# Mutating an antibody Fv against an LSM domain protein from Eubacteriales

Target, the LSM domain protein: MVNIWDFANSSIVKLRTIEGNEYKGKVVCVDDAEEDEEVTEDSITIDVKGKYIGFNQSEIEIIEEVK

Starting Fv, with heavy (H:) and light (L:) chains each numbered sequentially: VH: QVQLPESGPRLVKPSETLSLTCSVSGESVTKRRVQWTWIRQHPGKGLEWIGNIFNGKRVSYSPSLKTRLTISIDTSKNQFYLRLNSATAADTAVYYCARERGYRSGGVILVYGLDVWGQGTTVTVSS VL: DIVMTQSPLSLPVTPGEPASISCRSSQSLVDFNDYNDLDWYLQKPGQSPQLLIYLASTRYSGVPDRFSGSGSGTYFTLKISRVEAEDVGVYYCMQNLQVRLTFGQGTKVEIK

Computed backbone of the complex, before any changes:
């Protein structure tokens, strides 16, 4: 499992979920888990064609920077 | 229950800064995957998106207002703000704050839209 | 910008009568998960807007089932099966495919 915090300062990433879905977008933020919220893991949010999409650490199979 | 009362001056002179506060109760202003949003409505007209702040970190602004517009957050007060510099009569409107939130479920992104709105505050810009 | 166009802009109704409002977008609102990112809002006289429908066809919590949404891609419809007096106000469609939100012009529904 990759550490999403390594990408907190990246510009664009390419990401594949454990379900096999692929996304490419600009990194918006990386956040730690919320104790009593529905976001129970650290997560990364990316901007995909003007829409923000959040991914929990455990949902990500592959993530890599794109130049 | 989440509530979003707006507050600020009702009258602003031309060239001055229009400043509004949205006080968030029932939820943290830093809640993940939430966009805290400003929307306005000119007299007798429809709704216009002004901008938002996502997760307390990323701002997006309407291009027509971008050069005059600042949206910011104060986590200690659980508030977010609208500042619109160099106000003109064209900025006279009712201003709303609103919440848009999304979540992931089973690899699918679901968005509830603007599910909580403030009551609105009327701002008049008059010389 | 994604332009949202509503029709009609004014809709006088008799209570008990069905009503239908259409909304067209300048580009497809289908997202990468095949959902249609379109909302419907009602602004009752003197009130803030309230969410009625999201994802084109899903009723928000507490919204009566006489409200239904349908459509896909670039064309969407809100239907009220039997208009009640409390349903008067201005109805807006909105796209949230992008962070930059855009609304239709509004459809004023009123008792004739």
């Amino acid at each position: 499992m990759v550490n999403i915090w390594d990408f907190a300062n990246s510009s664009i990433v390419k990401l594949r979920t454990i379900e096999g879905n692929e996304y490419k977008g600009k990194v918006v933020c990386v956040d730690d888990a919320e104790e009593d919220e529905e976001v129970t893991e650290d997560s990364i949010t990316i901007d995909v064609k003007g829409k923000y999409i959040g991914f929990n650490q455990s949902e990500i199979e592959i993530i890599e920077e794109v130049k | 229950q989440v509530q979003l009362p707006e507050s600020g001056p009702r009258l602003v002179k031309p060239s001055e800064t229009l400043s509004l506060t949205c006080s968030v109760s029932g939820e943290s202003v830093t809640k993940r995957r939430v966009q805290w949003t400003w929307i306005r409505q000119h007299p007798g007209k429809g709704l216009e998106w002004i901008g938002n702040i996502f997760n307390g970190k990323r701002v997006s602004y309407s291009p027509s207002l971008k050069t005059r517009l600042t949206i910011s957050i104060d986590t200690s007060k659980n508030q977010f703000y609208l500042r619109l510099n160099s106000a003109t009569a064209a900025d006279t409107a009712v201003y709303y704050c609103a919440r848009e939130r999304g979540y992931r479920s089973g690899g699918v992104i679901l968005v509830y839209g603007l599910d909580v709105w403030g009551q609105g505050t009327t701002v008049t810009v008059s010389s | 910008d994604i332009v949202m166009t509503q029709s009609p802009l004014s809709l006088p109704v008799t209570p008990g009568e069905p009503a239908s409002i259409s909304c067209r977008s300048s580009q497809s609102l289908v997202d990468f998960n095949d959902y249609n990112d379109l909302d419907w809002y009602l602004q009752k006289p003197g009130q803030s807007p309230q969410l009625l429908i999201y994802l084109a066809s899903t009723r928000y919590s507490g919204v009566p089932d006489r409200f239904s949404g349908s459509g896909s891609g670039t064309y969407f419809t809100l239907k009220i099966s039997r208009v009640e007096a409390e349903d008067v106000g201005v109805y807006y469609c909105m796209q949230n495919l992008q962070v930059r939100l855009t609304f239709g012009q509004g459809t004023k529904v009123e008792i004739k």

The structures and binding effects here are a model's informed guesses, and none was measured.

## 1. H:F54Y + H:R58H + H:S60T + L:D31T

In the starting Fv, the first parent, H:F54 lay against the target's V28, T45 and Y52 (target residues carry no prefix). H:R58 touched V28 and hydrogen-bonded to the V27 backbone, H:S60 bonded to Y52, and L:D31 grazed K51. Predicted affinity was essentially unchanged, so the parent stayed. The tyrosine kept T45 and Y52 while trading V28 for C29, the histidine bonded to Y52 instead of V27, and both threonines did what their predecessors had. Largely equivalent contacts probably explain the tie.

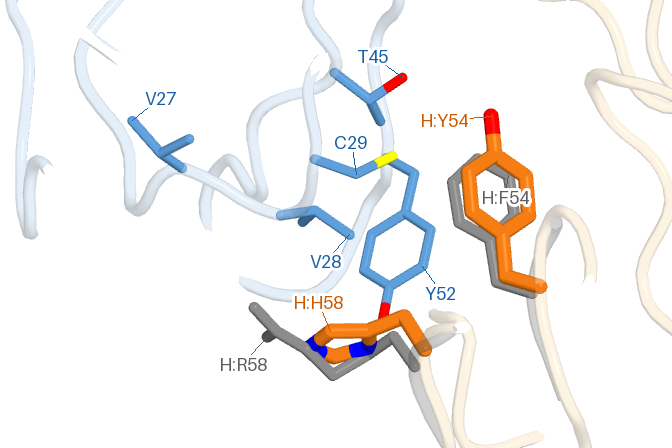
H:F54Y and H:R58H beside V27, V28, C29, T45 and Y52, with old side chains gray, new ones orange and target residues blue. The close-ups each come from a single predicted structure, whose polar contacts are dashed; the description keeps to bonds found in a majority of the models.

## 2. H:R32H + H:F54S + H:R101N + H:R104V

H:R32 formed salt bridges with D32 and E34, and H:F54 covered V28, T45 and Y52. H:R101 just reached E38, while H:R104 rested on F55 and paired with E59. The set was predicted to diminish binding and was dropped. The mutant could not be placed reliably, but stripping away arginines opposite an acidic surface, along with a contacting ring, is a plausible cause.

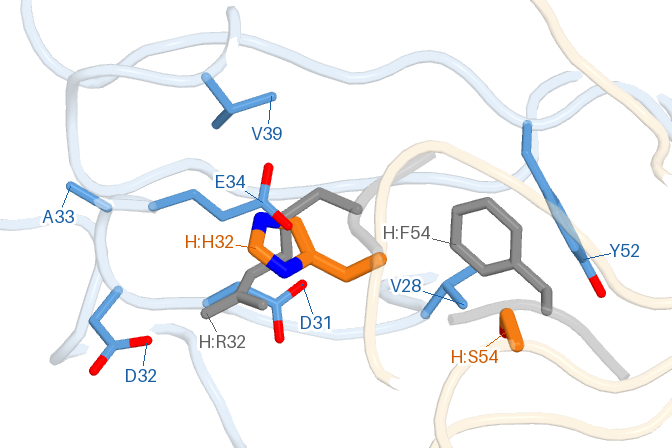
H:R32H and H:F54S near V28, D31, D32, E34 and Y52, with the mutant laid onto the parent's pose.

## 3. H:R104A

This mutation alone cut back the CDR-H3 arginine that touched F55 and formed a salt bridge with E59. It made no real difference to predicted binding, and the parent was kept. The alanine had no lasting target contact, so those interactions seem dispensable. An exposed salt bridge often gains little over leaving both charges in water.

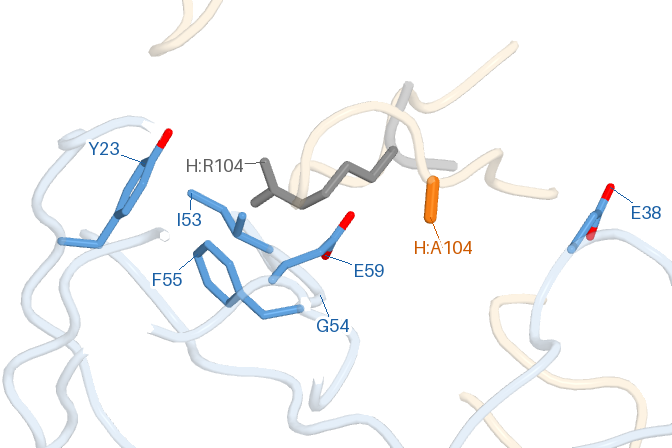
H:R104A with nearby target residues, including F55 and E59.

## 4. H:K31Y + H:R33V

In CDR-H1, H:K31 paired with E37, and H:R33 lay along V39 and hydrogen-bonded to N56. Predicted affinity was lower, and neither mutation was retained. With no dependable model of the complex, I can only suggest that the loop missed its positive charge beside the acidic D36–E38 stretch, or that valine was too short at H:33.

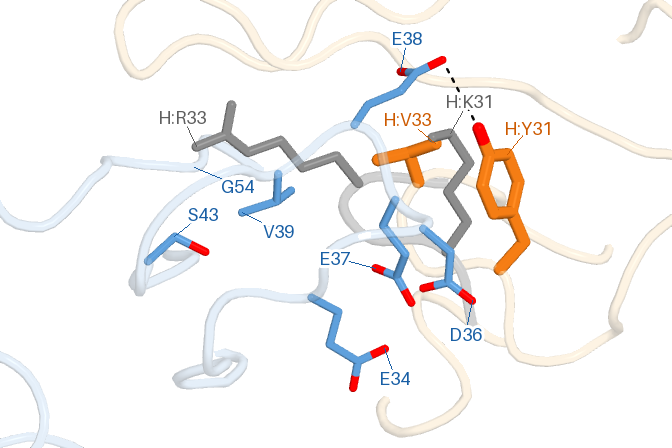
H:K31Y and H:R33V near D36, E37, E38 and V39.

## 5. H:R33F + H:F54M

Here the arginine contacting V39 and N56 became aromatic, and the ring on V28, T45 and Y52 became a flexible chain. The pair was predicted to diminish binding, leaving the parent in place. The binding mode was uncertain, and either change could have been responsible.

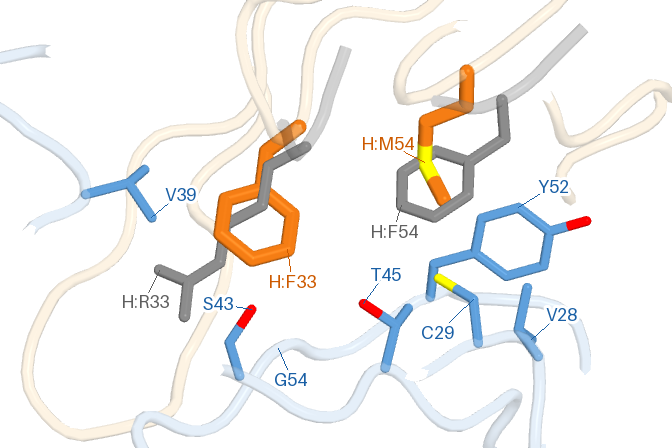
H:R33F and H:F54M among V28, V39, T45, Y52 and G54.

## 6. H:F54M + L:D31N

The same replacement of the ring on V28, T45 and Y52 came with a mild change at L:D31, which only brushed K51. Predicted affinity was again lower, without a trustworthy pose, and the mutant was set aside. H:F54M was common to this mutant and the previous one, whereas tyrosine had been tolerated. That suggests a preference for a flat ring, although H:54 never changed alone.

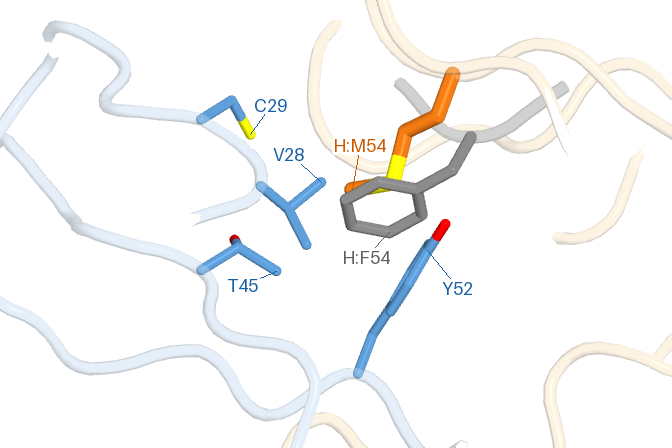
H:F54M facing V28, C29, T45 and Y52.

## 7. H:Q35F + H:R58V

H:Q35 scarcely reached Y52, and H:R58 touched V28 while bonding to the V27 backbone. Together the mutations were predicted to boost binding greatly, and this mutant became the parent. H:F35 now packed against Y52, and H:V58 against V28 and C29. Nearby, H:F54 shifted from V28 to C29 and H:K57 gained a hydrogen bond to the V30 backbone. Replacing flexible polar chains with compact or flat nonpolar ones probably suited this hydrophobic patch, though their separate contributions are unknown.

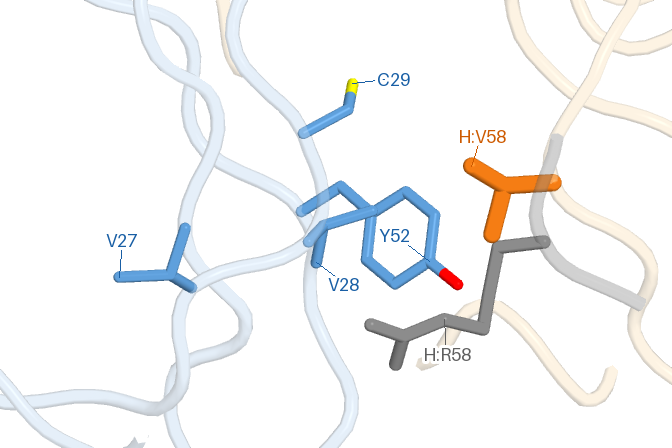
H:R58V beside V27, V28, C29 and Y52.

## 8. H:R33F + H:I109V

In the new parent, H:R33 lay on G54 and bonded to N56, and H:I109 skimmed Y52, I53 and G54. Predicted affinity fell, so the parent stood. The phenylalanine only grazed S43, T45 and G54, and the valine made no persistent contact. In this setting the N56 bond was apparently surrendered with little packing in return.

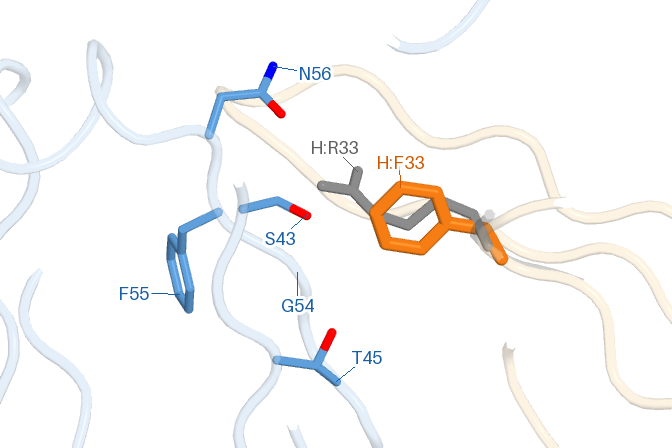
H:R33F near S43, T45, G54, F55 and N56.

## 9. H:K31R + H:R33F + H:I109V + L:F32P

The previous pair, at residues lying by G54, returned with changes to H:K31, the partner of E37, and L:F32, which covered Y23, V48 and I53. This combination was predicted to boost binding, and all of it was carried forward.

H:R31 formed salt bridges with D36 and E38. H:F33 and H:V109 both settled against G54, and the valine made a backbone-to-backbone hydrogen bond with it. L:P32 kept the old ring's contacts, and neighboring L:N33 gained a bond to Y23. So H:K31R, L:F32P or both outweighed or reversed the earlier loss. Arginine's broad charged group may span the acidic loop better, and proline may steady CDR-L1.

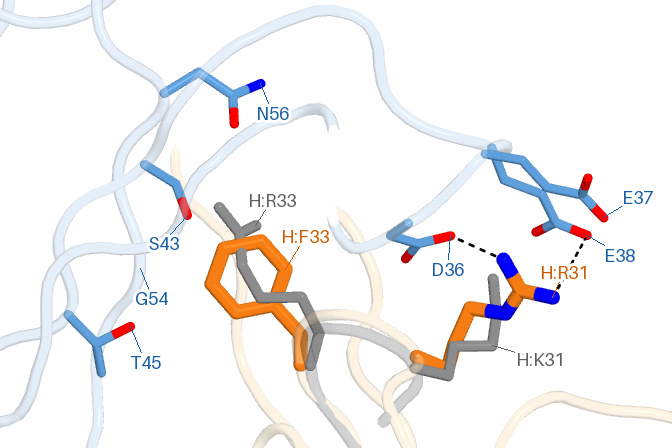
H:K31R and H:R33F with D36, E37, E38, G54 and N56.

## 10. H:V108L + L:N33D

H:V108 sat against I53 and F55, and L:N33 both touched and hydrogen-bonded to Y23. Predicted binding held about level, and the parent was retained. The aspartate preserved the Y23 interactions, while the leucine had no stable hold on the target. H:Y103 picked up contacts with K51 and I53, perhaps compensating.

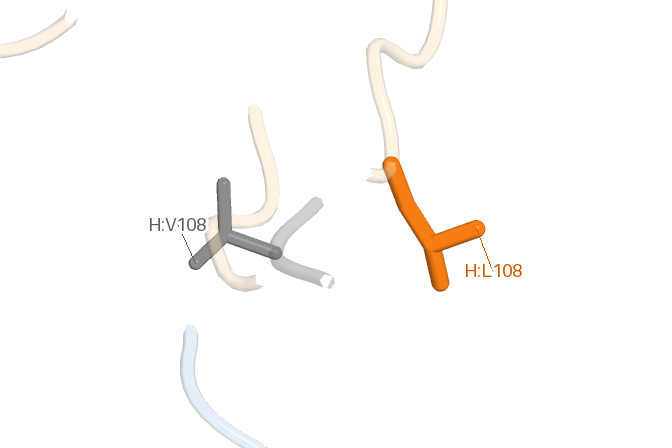
H:V108L, with the parent laid onto the mutant's pose and no target residue close enough to draw.

## 11. H:R32D + L:Q98R

H:R32 lay against D31 and V39 and bonded to the D32 backbone, while L:Q98 touched G50. Predicted affinity was much lower, and the mutant was discarded. L:R98 kept G50 and added a bond to the K49 backbone, but H:D32 brought negative charge close to the target's D31 and E34. That repulsion is the likeliest cause, although an arginine near the target's lysines may also have cost something.

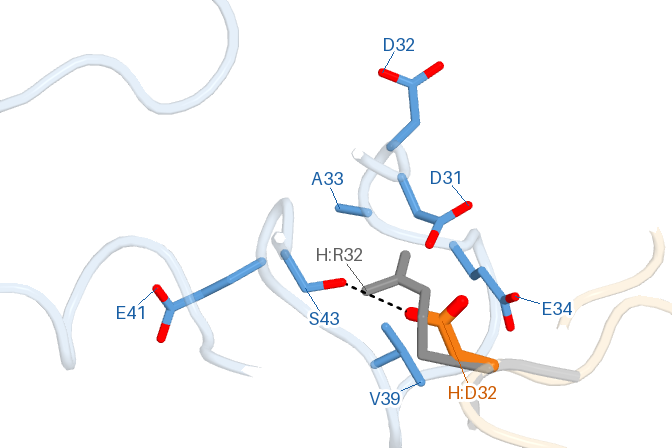
H:R32D among D31, D32, E34 and V39.

## 12. H:V58I + H:G107N + H:Y112Q + L:D37R

H:V58 rested on V28 and C29, H:G107 and H:Y112 lightly touched E59 and K51 respectively, and L:D37 formed a salt bridge with K51. These mutations were predicted to diminish binding sharply and went no further. No reliable complex emerged. I would suspect L:D37R first, since it turned the partner of K51 into a like charge, but the others cannot be cleared.

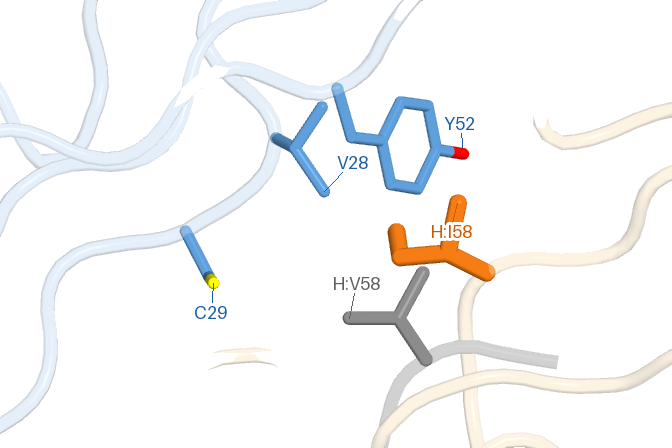
H:V58I beside V28, C29 and Y52.

## 13. H:T30N + H:F54V + H:G107H + H:L110A

H:T30 had no regular target contact, and H:G107 only approached E59. H:F54 covered C29, T45 and Y52, and H:L110 leaned on I53. The result was a large drop in predicted affinity, so the parent remained. H:H107 did make new contacts, touching F55 and bonding to E59 and the G54 backbone. However, H:V54 retained only Y52, H:A110 lost I53, and H:K57 lost its bond to V30. The lost hydrophobic packing probably outweighed what the histidine added.

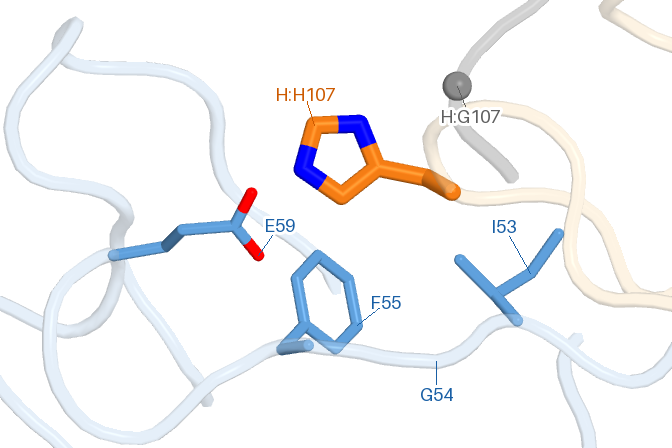
H:G107H near I53, G54, F55 and E59, with the parent laid onto the mutant's pose.

## 14. L:N33F + L:Q98N

L:N33 touched and hydrogen-bonded to Y23, and L:Q98 lay against G50. The mutant had lower predicted affinity and was not kept. L:N98 still reached G50. L:F33 packed against Y23 and I53 but could not make the hydrogen bond, and L:P32 lost I53. Since aspartate had kept that bond in a neutral mutant, Y23 may prefer a small polar partner here.

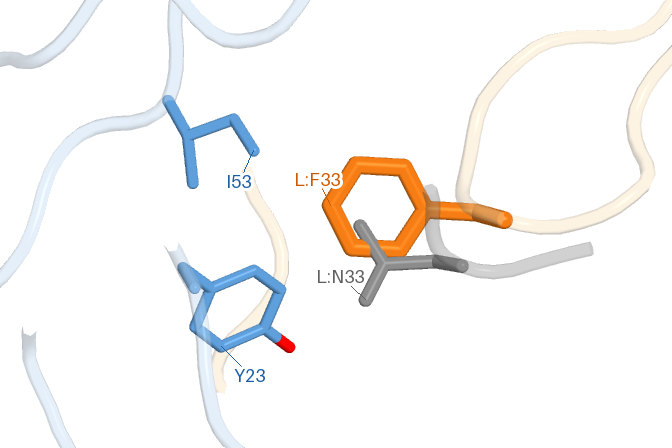
L:N33F beside Y23 and I53.

## 15. H:S60P + H:Y112M

Both residues were marginal contacts, H:S60 with Y52 and H:Y112 with K51. Changing them was predicted to diminish binding severely, and the parent stayed. The proline still grazed Y52, the methionine lost touch with the target, and the H:K57 bond to V30 disappeared. These small changes hardly explain so large an effect. Proline may have strained the CDR-H2 strand, or the tyrosine may have supported CDR-H3.

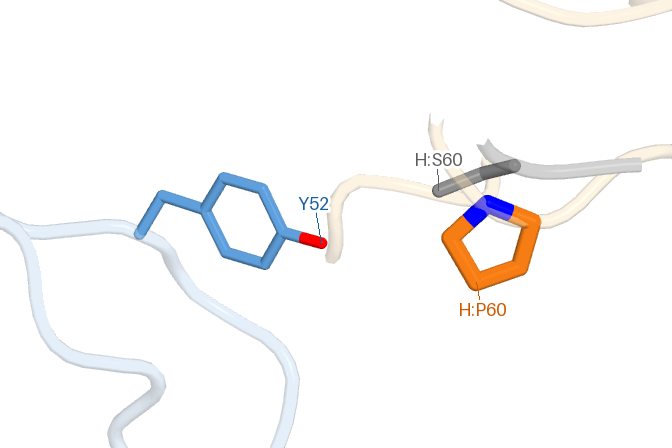
H:S60P near Y52.

## 16. H:F35Y + H:K57Q

H:F35 packed against Y52, while H:K57 lay along C29, bonded to the V30 backbone and paired with D31. Predicted affinity fell steeply, and both mutations were rejected. The model gave no credible pose to inspect. Glutamine cannot form the D31 salt bridge, and the added hydroxyl may have fitted poorly beside Y52; either could account for the loss.

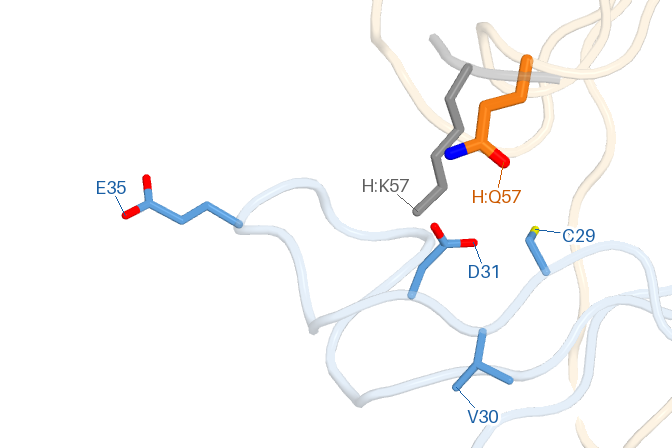
H:K57Q near C29, V30, D31 and E35.

## 17. H:G113N

H:G113, toward the end of CDR-H3, made no sustained contact with the target. Asparagine there was predicted to boost binding, and the mutant became the parent. The new residue did not engage the target either, and H:V109 actually lost its packing against G54, so contacts do not explain the gain. Replacing a flexible glycine may have helped hold the loop in a useful shape.

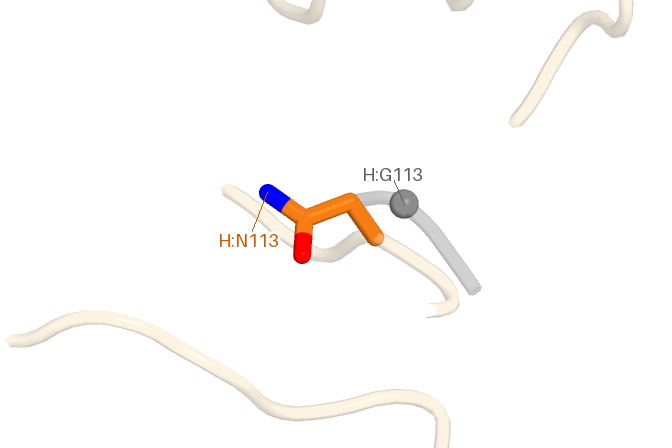
H:G113N, with no target residue close enough to draw.

## 18. H:R104Y + H:L110M

By now H:R104 only brushed V39, while H:L110 packed against K51 and I53 and bonded to K51 through its backbone. Predicted affinity stayed about the same, and the parent was kept. H:Y104 touched and hydrogen-bonded to N56, and H:M110 preserved the leucine's contacts while adding Y23. The extra contacts brought no evident benefit, consistent with H:104 being permissive and methionine standing in for leucine.

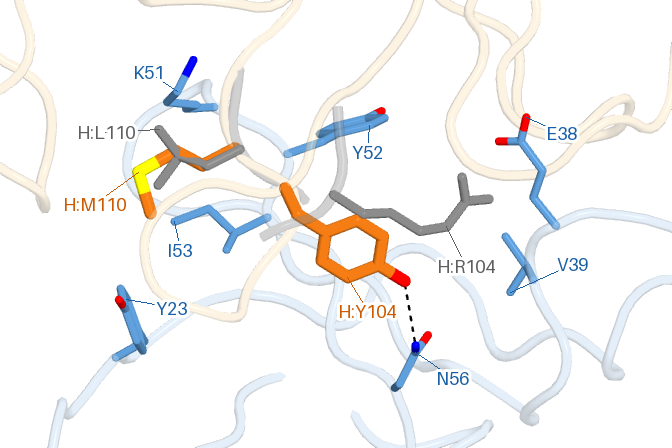
H:R104Y and H:L110M with Y23, V39, K51, I53 and N56.

## The best design and what the target wants

The best design was mutant 17, carrying H:K31R + H:R33F + H:Q35F + H:R58V + H:I109V + H:G113N + L:F32P. Its interface was modelled confidently, and its predicted affinity was much higher than the starting Fv's.

Final sequence: VH: QVQLPESGPRLVKPSETLSLTCSVSGESVTRRFVFWTWIRQHPGKGLEWIGNIFNGKVVSYSPSLKTRLTISIDTSKNQFYLRLNSATAADTAVYYCARERGYRSGGVVLVYNLDVWGQGTTVTVSS VL: DIVMTQSPLSLPVTPGEPASISCRSSQSLVDPNDYNDLDWYLQKPGQSPQLLIYLASTRYSGVPDRFSGSGSGTYFTLKISRVEAEDVGVYYCMQNLQVRLTFGQGTKVEIK

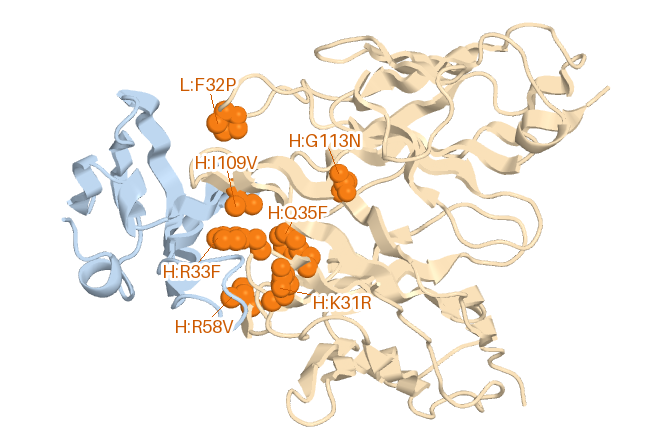
The final complex, with the target pale blue, the Fv pale orange and side chains that differ from the start as orange spheres.

The predictions favored nonpolar cover for the target's V28, C29, T45 and Y52: phenylalanine at H:35, an aromatic ring at H:54 and valine at H:58. Beside that patch they favored positive charge facing the acidic stretch from D31 to E38, supplied by H:R31, H:R32, H:K57 and H:R101. K51 called for the opposite charge, at L:D37.

Along the K51–N56 strand, the best model used backbone hydrogen bonds from H:G107, H:V109, H:L110 and H:Y112, with a sizable hydrophobic side chain at H:110 over I53. H:F33 lay on G54, though it was favorable only in combination. On the light chain, L:P32 covered Y23 and I53, a small polar residue at L:33 bonded to Y23, and L:V99 held G50 and Y52. Away from the target, asparagine was preferred to glycine at H:113, while H:104 tolerated very different side chains.

The predictions argued against reversing the charge at H:32 or L:37, neutralizing H:K57, removing the ring at H:54 or H:112, and putting proline at H:60. Each of these came with other mutations, so they remain suspects rather than proven causes.